The binder covers a surface of phosphopantetheine adenylyltransferase where a largely nonpolar helical face lies beside strands and polar loops. All structures and binding outcomes here are computed estimates, and none has been measured.

Target sequence: MRAVFPGSFDPATQGHLNVVRRAAGMFDEVVVCVLTNPAKTGRLPLPERLALLGELTADLANVRVDSSAGRLLVDYCRAVGAGVVVRGVRGGGDLAHELPMAAANRDLSGIETLFLPADAGYGHISSTLVVAASQR

Starting binder: QDLDYFKDYFYNLENALLKGKLSKEKFIKIFKLFRKAFGLSSYSDKLDSKDFSNDDLIAFRKDIIDEV

Computed backbone of the complex, before any changes:
């Protein structure tokens, strides 16, 4: 199964890389997708974001880097043949934004979201929030 | 950075609505999910009616973005 790991990656961090490595161990392929907004510039130009992700993931044979703008995330996922979205979570505050996006993705296309809790040193995780929310 | 992703996610919803790739009914359903999840800083009665413009929908998105 192919998974998409979407984000702004502005810039990519070691926390993002930790999520990508773990997802790469769970799926046949992971597409790291920079989700862009043409109405704003961001901190790093898109080519620099893509280059950094390429460098950070170069040792992962089943990971590729891409970008998407101007379309629904779920339409991108269908175009690349991905059945699941992967997102990292560091705590309850992250889930406040992540849960409604996961619910919307399911409603739009039936695509489920897998939440990977951050490892120690990348953030704090509420023990009550591990993965359960998107599985309903 | 997570706020940036959330804002980019919503931009793509709005863009899909404006390009006719997402129905008004689906956009309203998704918007209501976000309103419920964030609690409420404001309500718009127009969300409970189906008679609204694309400009109204852009205003609804701004309410969500300002709440976050």
């Amino acid at each position: 199964m192919r998974a998409v790991f979407p984000g702004s990656f502005d810039p990519a961090t070691q926390g993002h890389l930790n999520v990508v490595r773990r997802a790469a161990g769970m799926f046949d392929e992971v597409v790291v997708c920079v989700l862009t907004n043409p109405a704003k510039t961001g901190r790093l130009p898109l080519p620099e974001r893509l280059a950094l992700l390429g460098e950070l993931t170069a040792d992962l044979a089943n990971v590729r880097v891409d970008s998407s703008a101007g379309r629904l995330l779920v339409d991108y996922c269908r175009a690349v043949g991905a059945g699941v979205v992967v997102r990292g979570v560091r705590g309850g505050g992250d889930l406040a934004h992540e849960l409604p996006m996961a619910a919307a993705n399911r409603d739009l296309s039936g695509i489920e979201t897998l939440f990977l809790p951050a490892d120690a040193g990348y953030g704090h995780i509420s023990s009550t929030l591990v993965v359960a929310a998107s599985q309903r | 950075q997570d706020l940036d992703y959330f804002k980019d996610y919503f931009y793509n919803l709005e863009n899909a609505l404006l390009k006719g790739k997402l129905s008004k009914e689906k956009f309203i359903k998704i918007f209501k999910l976000f309103r419920k999840a964030f609690g409420l800083s404001s309500y718009s009665d127009k969300l409970d009616s189906k008679d609204f413009s694309n400009d109204d929908l852009i205003a609804f998105r701004k309410d969500i973005i300002d709440e976050v």

The binder's first helix runs past the target's Ser8, Leu35, Lys40, Leu72 and Met101, while its second lies along the target's helix from Ala96 to Leu108. Below, the mutated residues are the binder's and the partners they touch are the target's. Each mutant is built from the best design so far and compared with it.

What happens with leucine in place of Phe6, which packs against His97 and Met101, and lysine in place of Leu13, which rests on Leu72? Predicted affinity is far lower, and the starting design stays. No reliable bound arrangement emerges. A smaller side chain and a new charge may both suit these nonpolar contacts poorly.

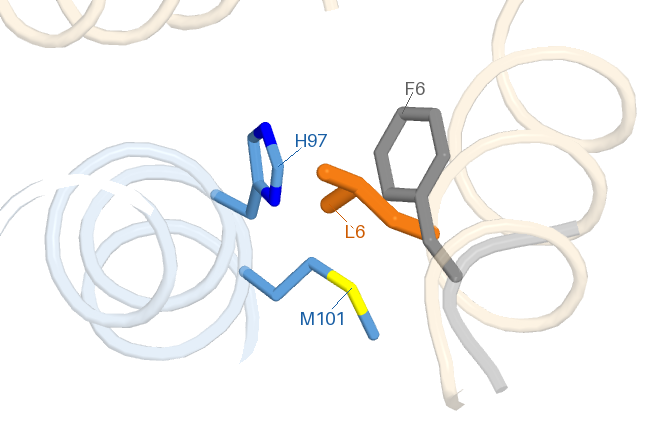
Leucine in place of Phe6 near the target's His97 and Met101, with the old side chain gray, the new one orange and target residues blue. In every panel, a dashed line is a polar contact in that particular model; the text goes by what most predictions agree on, which may be fewer bonds.

What about phenylalanine in place of Gln1, which has no steady partner, and glutamate in place of Asp4, which pairs with Lys40 but lies near the acidic Asp10? This mutant is superior by the score and becomes the best design so far. Phe1 packs on His97, Glu4 keeps the salt bridge without the close approach to Asp10, and the binder's Asp2 gains hydrogen bonds to the target's Ser8. Added packing and reduced repulsion could both contribute.

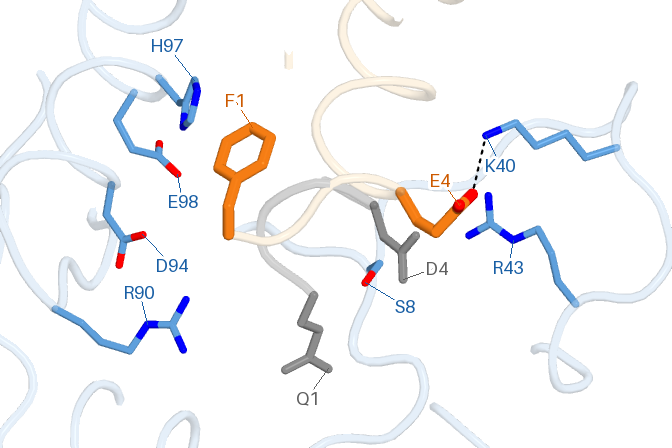
Phenylalanine in place of Gln1 and glutamate in place of Asp4 near the target's Ser8, Lys40 and His97, with the old binder laid onto the new pose.

How does the binder fare with isoleucine in place of Leu33, which touches Ala103, and phenylalanine in place of Arg35, which makes no lasting target contact? It is expected to be a much stronger binder, and both mutations are kept. Ile33 reaches Pro100 as well as Ala103, and the binder's Lys26 gains a salt bridge to Asp107. The branched side chain may fit the helix better, though Phe35, still without a partner, could act indirectly.

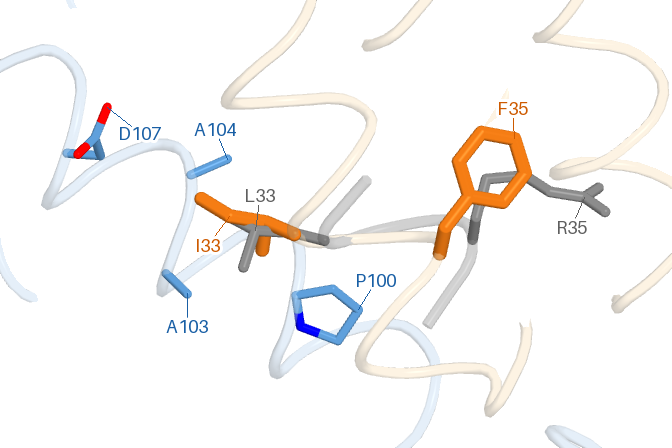
Isoleucine in place of Leu33 and phenylalanine in place of Arg35, with the target's Pro100, Ala103 and Asp107.

What follows from arginine in place of Tyr11, which lies against Asn37, and phenylalanine in place of Leu13, the partner of Leu72? The pair is predicted to be very harmful and is dropped. Arg11 still touches Asn37 and Phe13 adds Leu108, but the second helix loses its new salt bridge and Ile33's contact with Pro100. The larger ring may push that helix out of position.

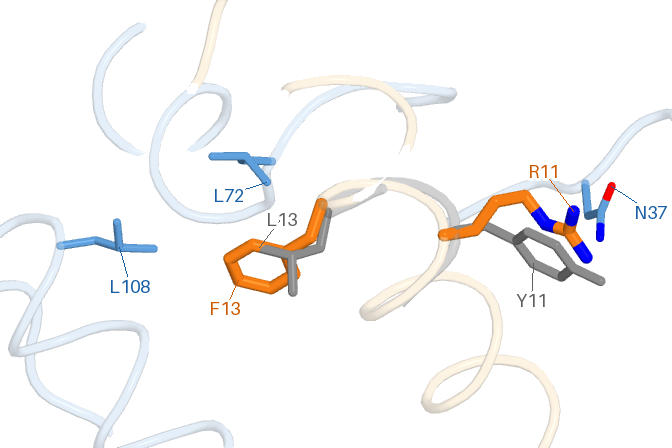
Arginine in place of Tyr11 and phenylalanine in place of Leu13, with the target's Asn37, Leu72 and Leu108.

What is the effect of arginine in place of Lys26, which meets Asp107 and Leu108, and glutamate in place of Val68, which packs on His97? The mutant is far inferior by the score and is set aside. Arg26 keeps its contacts and adds hydrogen bonds to the target's backbone, while Glu68 remains on His97. Contacts alone do not explain the drop, though a charge may be costly where valine packed.

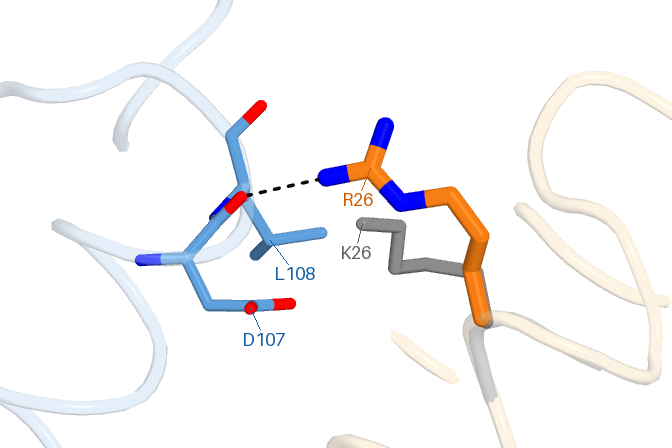
Arginine in place of Lys26 beside the target's Asp107 and Leu108.

What comes of serine in place of Glu4, the partner of Lys40, and valine in place of Ala37, which sits on Pro100? Predicted affinity falls, so neither is kept. Ser4 only grazes the target. Val37 stays on Pro100, but the binder's neighboring Phe38 loses that contact, suggesting crowding.

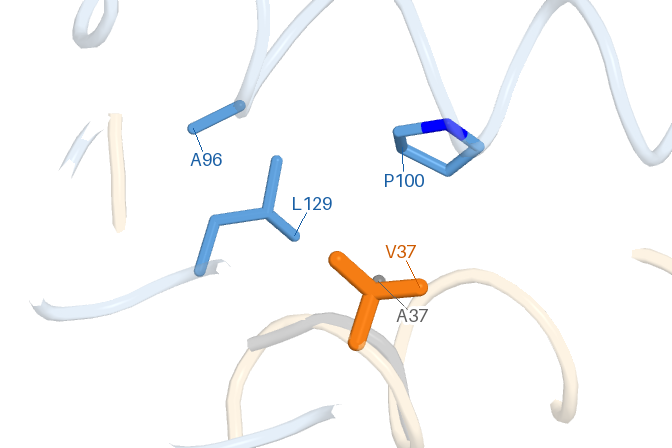
Valine in place of Ala37 near the target's Ala96 and Pro100.

How about aspartate in place of Leu13, which covers Leu72, with arginine in place of Lys26, beside Asp107 and Leu108? This is expected to be a far weaker binder and is discarded. The complex cannot be modelled with confidence. Burying a carboxylate against leucine is the likelier problem, since it would give up water without gaining a polar partner.

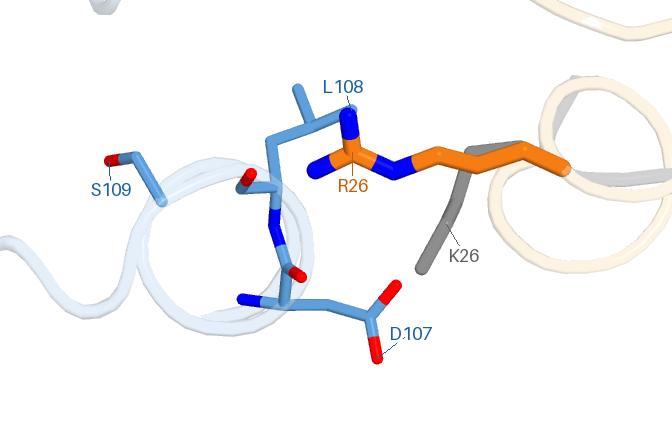
Arginine in place of Lys26 near the target's Asp107 and Leu108, with the mutant laid onto the earlier design's pose.

What happens with arginine in place of Leu40, which has no steady target contact, and tyrosine in place of Glu67, which brushes His97? The mutations are predicted to be harmful and are left behind. Neither new side chain finds a lasting partner, so the cause is unclear.

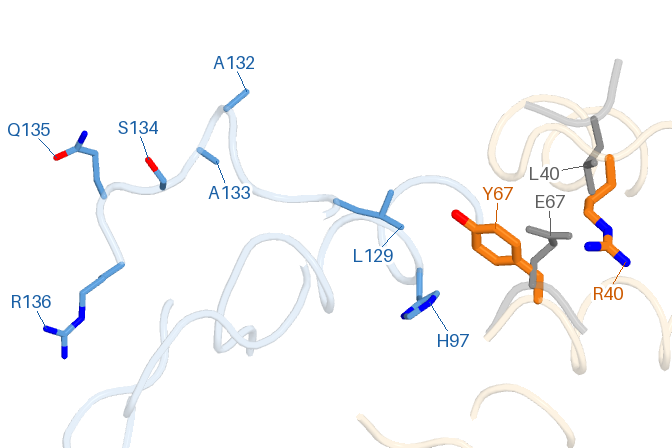
Arginine in place of Leu40 and tyrosine in place of Glu67, with the target's His97 and Leu129 to Arg136.

What about threonine in place of Asp2, which hydrogen-bonds to the side chain and backbone of the target's Ser8, and serine in place of Ala37, on Pro100? Predicted affinity is much lower, and the mutant is dropped. Thr2 bonds to Asp94 and Glu98 instead, Phe1 leaves His97, and Ser37 stays on Pro100. Losing the aspartate's anchor may shift the binder's tip, and a hydroxyl may suit the proline ring poorly.

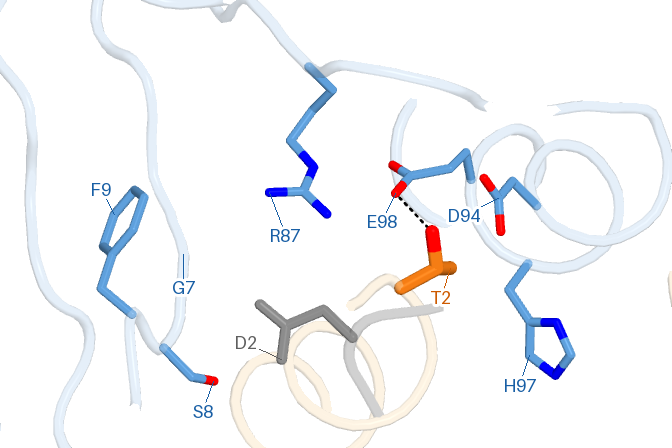
Threonine in place of Asp2 among the target's Ser8, Asp94, His97 and Glu98.

What results from serine in place of Asp8, which contacts Thr36, Asn37 and Lys40, and glutamine in place of Glu67, at the edge of His97? The mutant is expected to bind more strongly and becomes the best design so far. The binder's Ser8 packs on Leu35, giving up a salt bridge and a hydrogen bond, while Gln67 still only skims His97. A small neutral residue may settle more easily here, though removing the charge at position 67 could also matter.

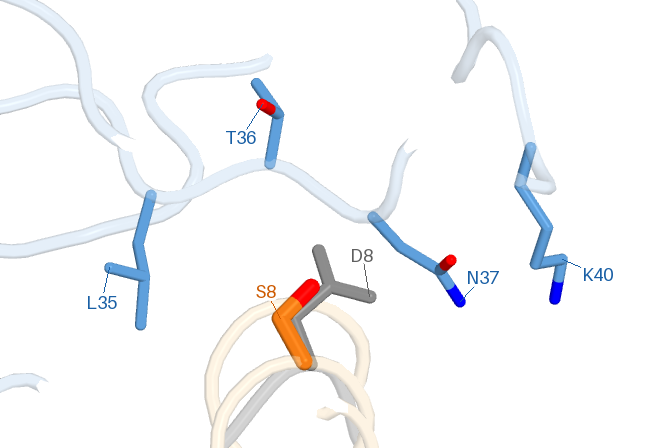
Serine in place of Asp8 beside the target's Leu35, Thr36, Asn37 and Lys40.

How does it fare with asparagine in place of Lys7, whose positive charge lies near Lys40, and valine in place of Gln67, lightly touching His97? It is markedly inferior by the score and is not kept. Asn7 hardly reaches Lys40, and Val67 has no steady partner. Contacts offer little explanation, but both new residues are poorer helix formers and may unsettle the binder.

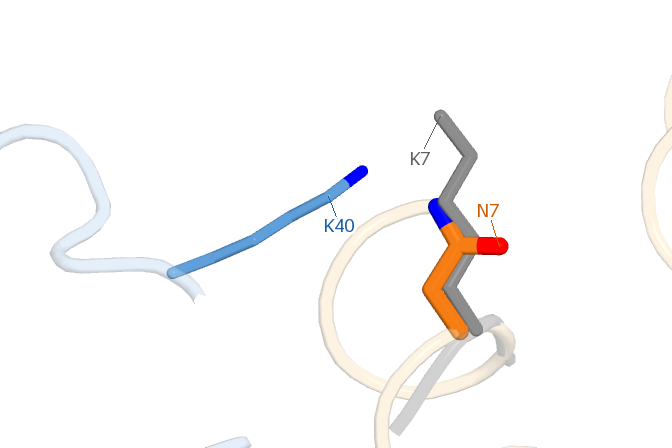
Asparagine in place of Lys7 near the target's Lys40.

What follows from alanine in place of Asn12, which bonds to the Gly70 backbone and touches Arg71, and glutamate in place of Ala16, on Leu72? Predicted affinity is about the same, and the best design so far stands. Ala12 packs along Gly70 to Leu72, while Glu16 keeps Leu72 but nears the acidic Asp75. New packing may offset the lost bond and the repulsion.

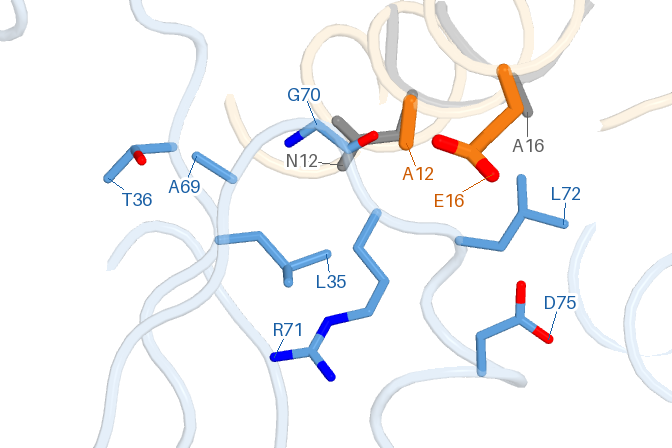
Alanine in place of Asn12 and glutamate in place of Ala16, with the target's Gly70, Arg71, Leu72 and Asp75.

What happens with glutamine in place of both Phe6, now resting on Met101, and Asn12, beside Gly70 and Arg71? A weaker binder is expected, and both mutations are dropped. Gln6 still meets Met101 and Gln12 bonds to the backbone of Arg71 and Leu73, but the binder's Phe38 and Val68 lose His97. The ring at position 6 may have supported that nonpolar cluster.

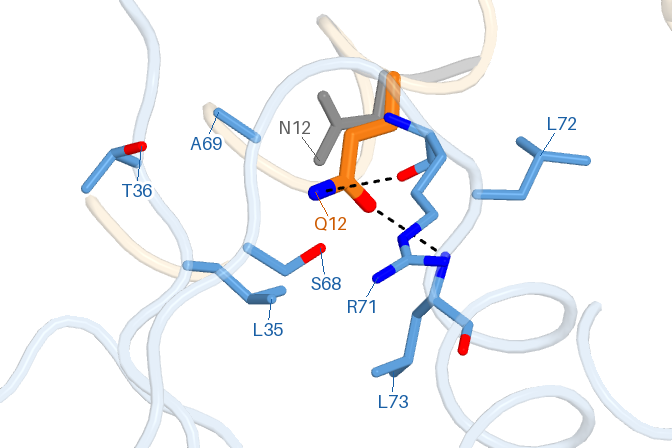
Glutamine in place of Asn12 near the target's Arg71, Leu72 and Leu73.

What about glycine in place of Tyr11, which lies on Asn37 and Pro38, and arginine in place of Lys26, now only brushing Asp107 and Leu108? The pair is predicted to be harmless but brings no clear gain, so it is not adopted. Gly11 loses most contact, while Arg26 bonds to the backbone of Asp107 and Leu108. Unless these effects cancel, the earlier losses with Arg26 probably came from the accompanying mutations.

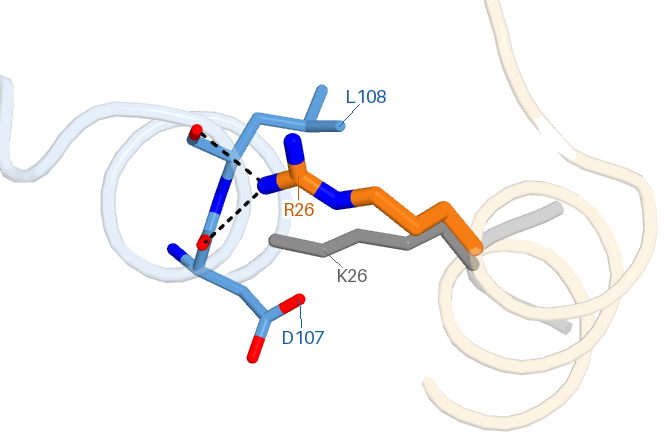
Arginine in place of Lys26 with the target's Asp107 and Leu108.

What comes of leucine in place of Lys29, salt-bridged to Asp107, and tyrosine in place of Phe34, packed on Pro100 and Met101? Predicted affinity drops sharply, and neither is retained. Leu29 scarcely touches Asp107, while Tyr34 keeps its packing and bonds to the Met101 backbone. That bond may not repay the lost charge pair and the cost of burying a hydroxyl.

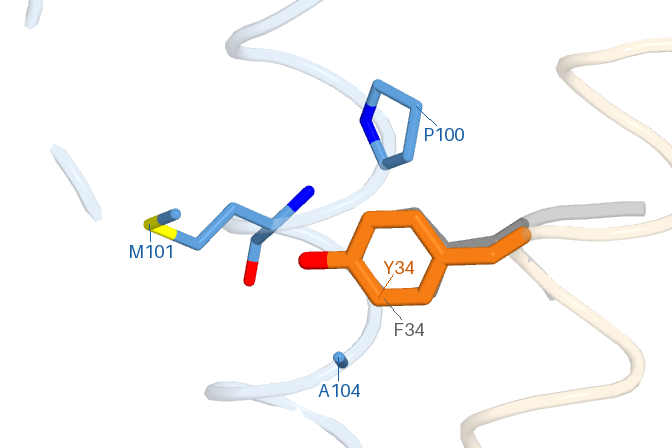
Tyrosine in place of Phe34 beside the target's Pro100, Met101 and Ala104.

How about leucine in place of Glu4, which meets the target's Ser8 and Lys40, and glycine in place of Ala37, on Pro100? The mutant is roughly level by the score, so the best design so far remains. Leu4 packs on the target's Ser8 and Asp10, and Gly37 nearly loses Pro100. Packing can apparently substitute for this salt bridge, which hints that valine contributed to the earlier loss with Ser4.

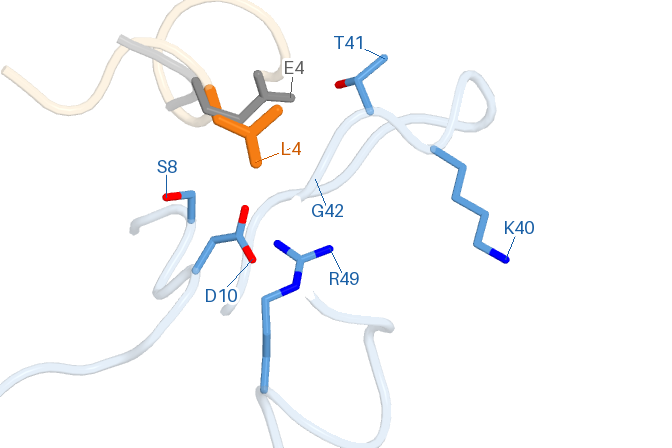
Leucine in place of Glu4 near the target's Ser8, Asp10 and Lys40.

What is the effect of asparagine in place of Leu13, against Leu72, and isoleucine in place of Leu22, which grazes Leu108? The pair is predicted to be severely harmful and is discarded. No dependable pose is found. As with lysine and aspartate, a polar group at position 13 is the probable cause.

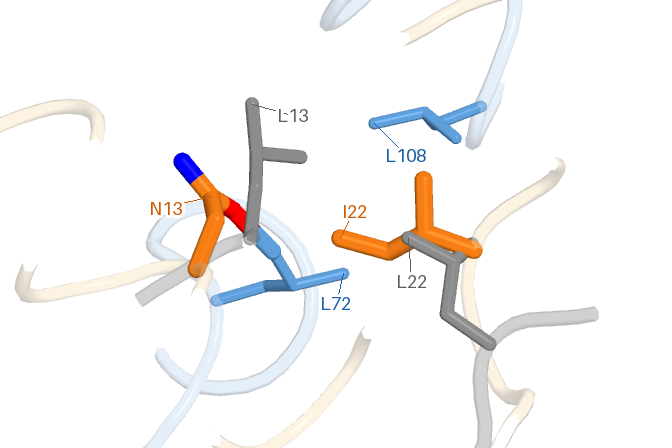
Asparagine in place of Leu13 and isoleucine in place of Leu22, with the target's Leu72 and Leu108.

The best design overall carries Phe1, Glu4, Ser8, Ile33, Phe35 and Gln67. It has a confidently modelled interface and is expected to be a far stronger binder than the starting design.

Final binder: FDLEYFKSYFYNLENALLKGKLSKEKFIKIFKIFFKAFGLSSYSDKLDSKDFSNDDLIAFRKDIIDQV

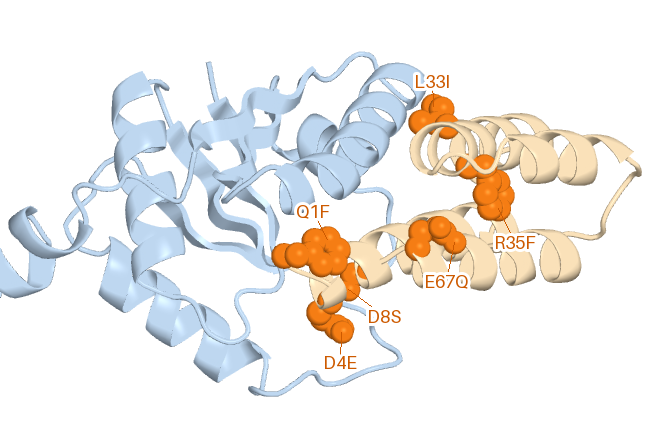
The final complex, with the target pale blue, the binder pale orange and side chains that differ from the start as orange spheres.

The predictions favor nonpolar and aromatic cover for the target's helix: the binder's Phe1, Phe38 and Val68 on His97, Tyr5, Phe6, Tyr9 and Phe34 around Met101, and Ile30, Ile33 and a small residue at position 37 along Pro100 to Leu108. Leucine is preferred at position 13 against the target's Leu72, since every mutant with a charged, polar or bulkier residue there is far inferior by the score.

Around this core, the predictions favor the binder's Asp2 bonded to the target's Ser8, Lys29 paired with the target's Asp107, and a small neutral residue at position 8 against the target's Leu35. Positions 4, 11, 12, 16 and 26 appear more tolerant. Because mutations came in pairs, these individual preferences remain inferences. The predictions argue against polar groups in the nonpolar core, extra bulk at positions 13 and 37, and adding hydrogen bonds at the expense of fit.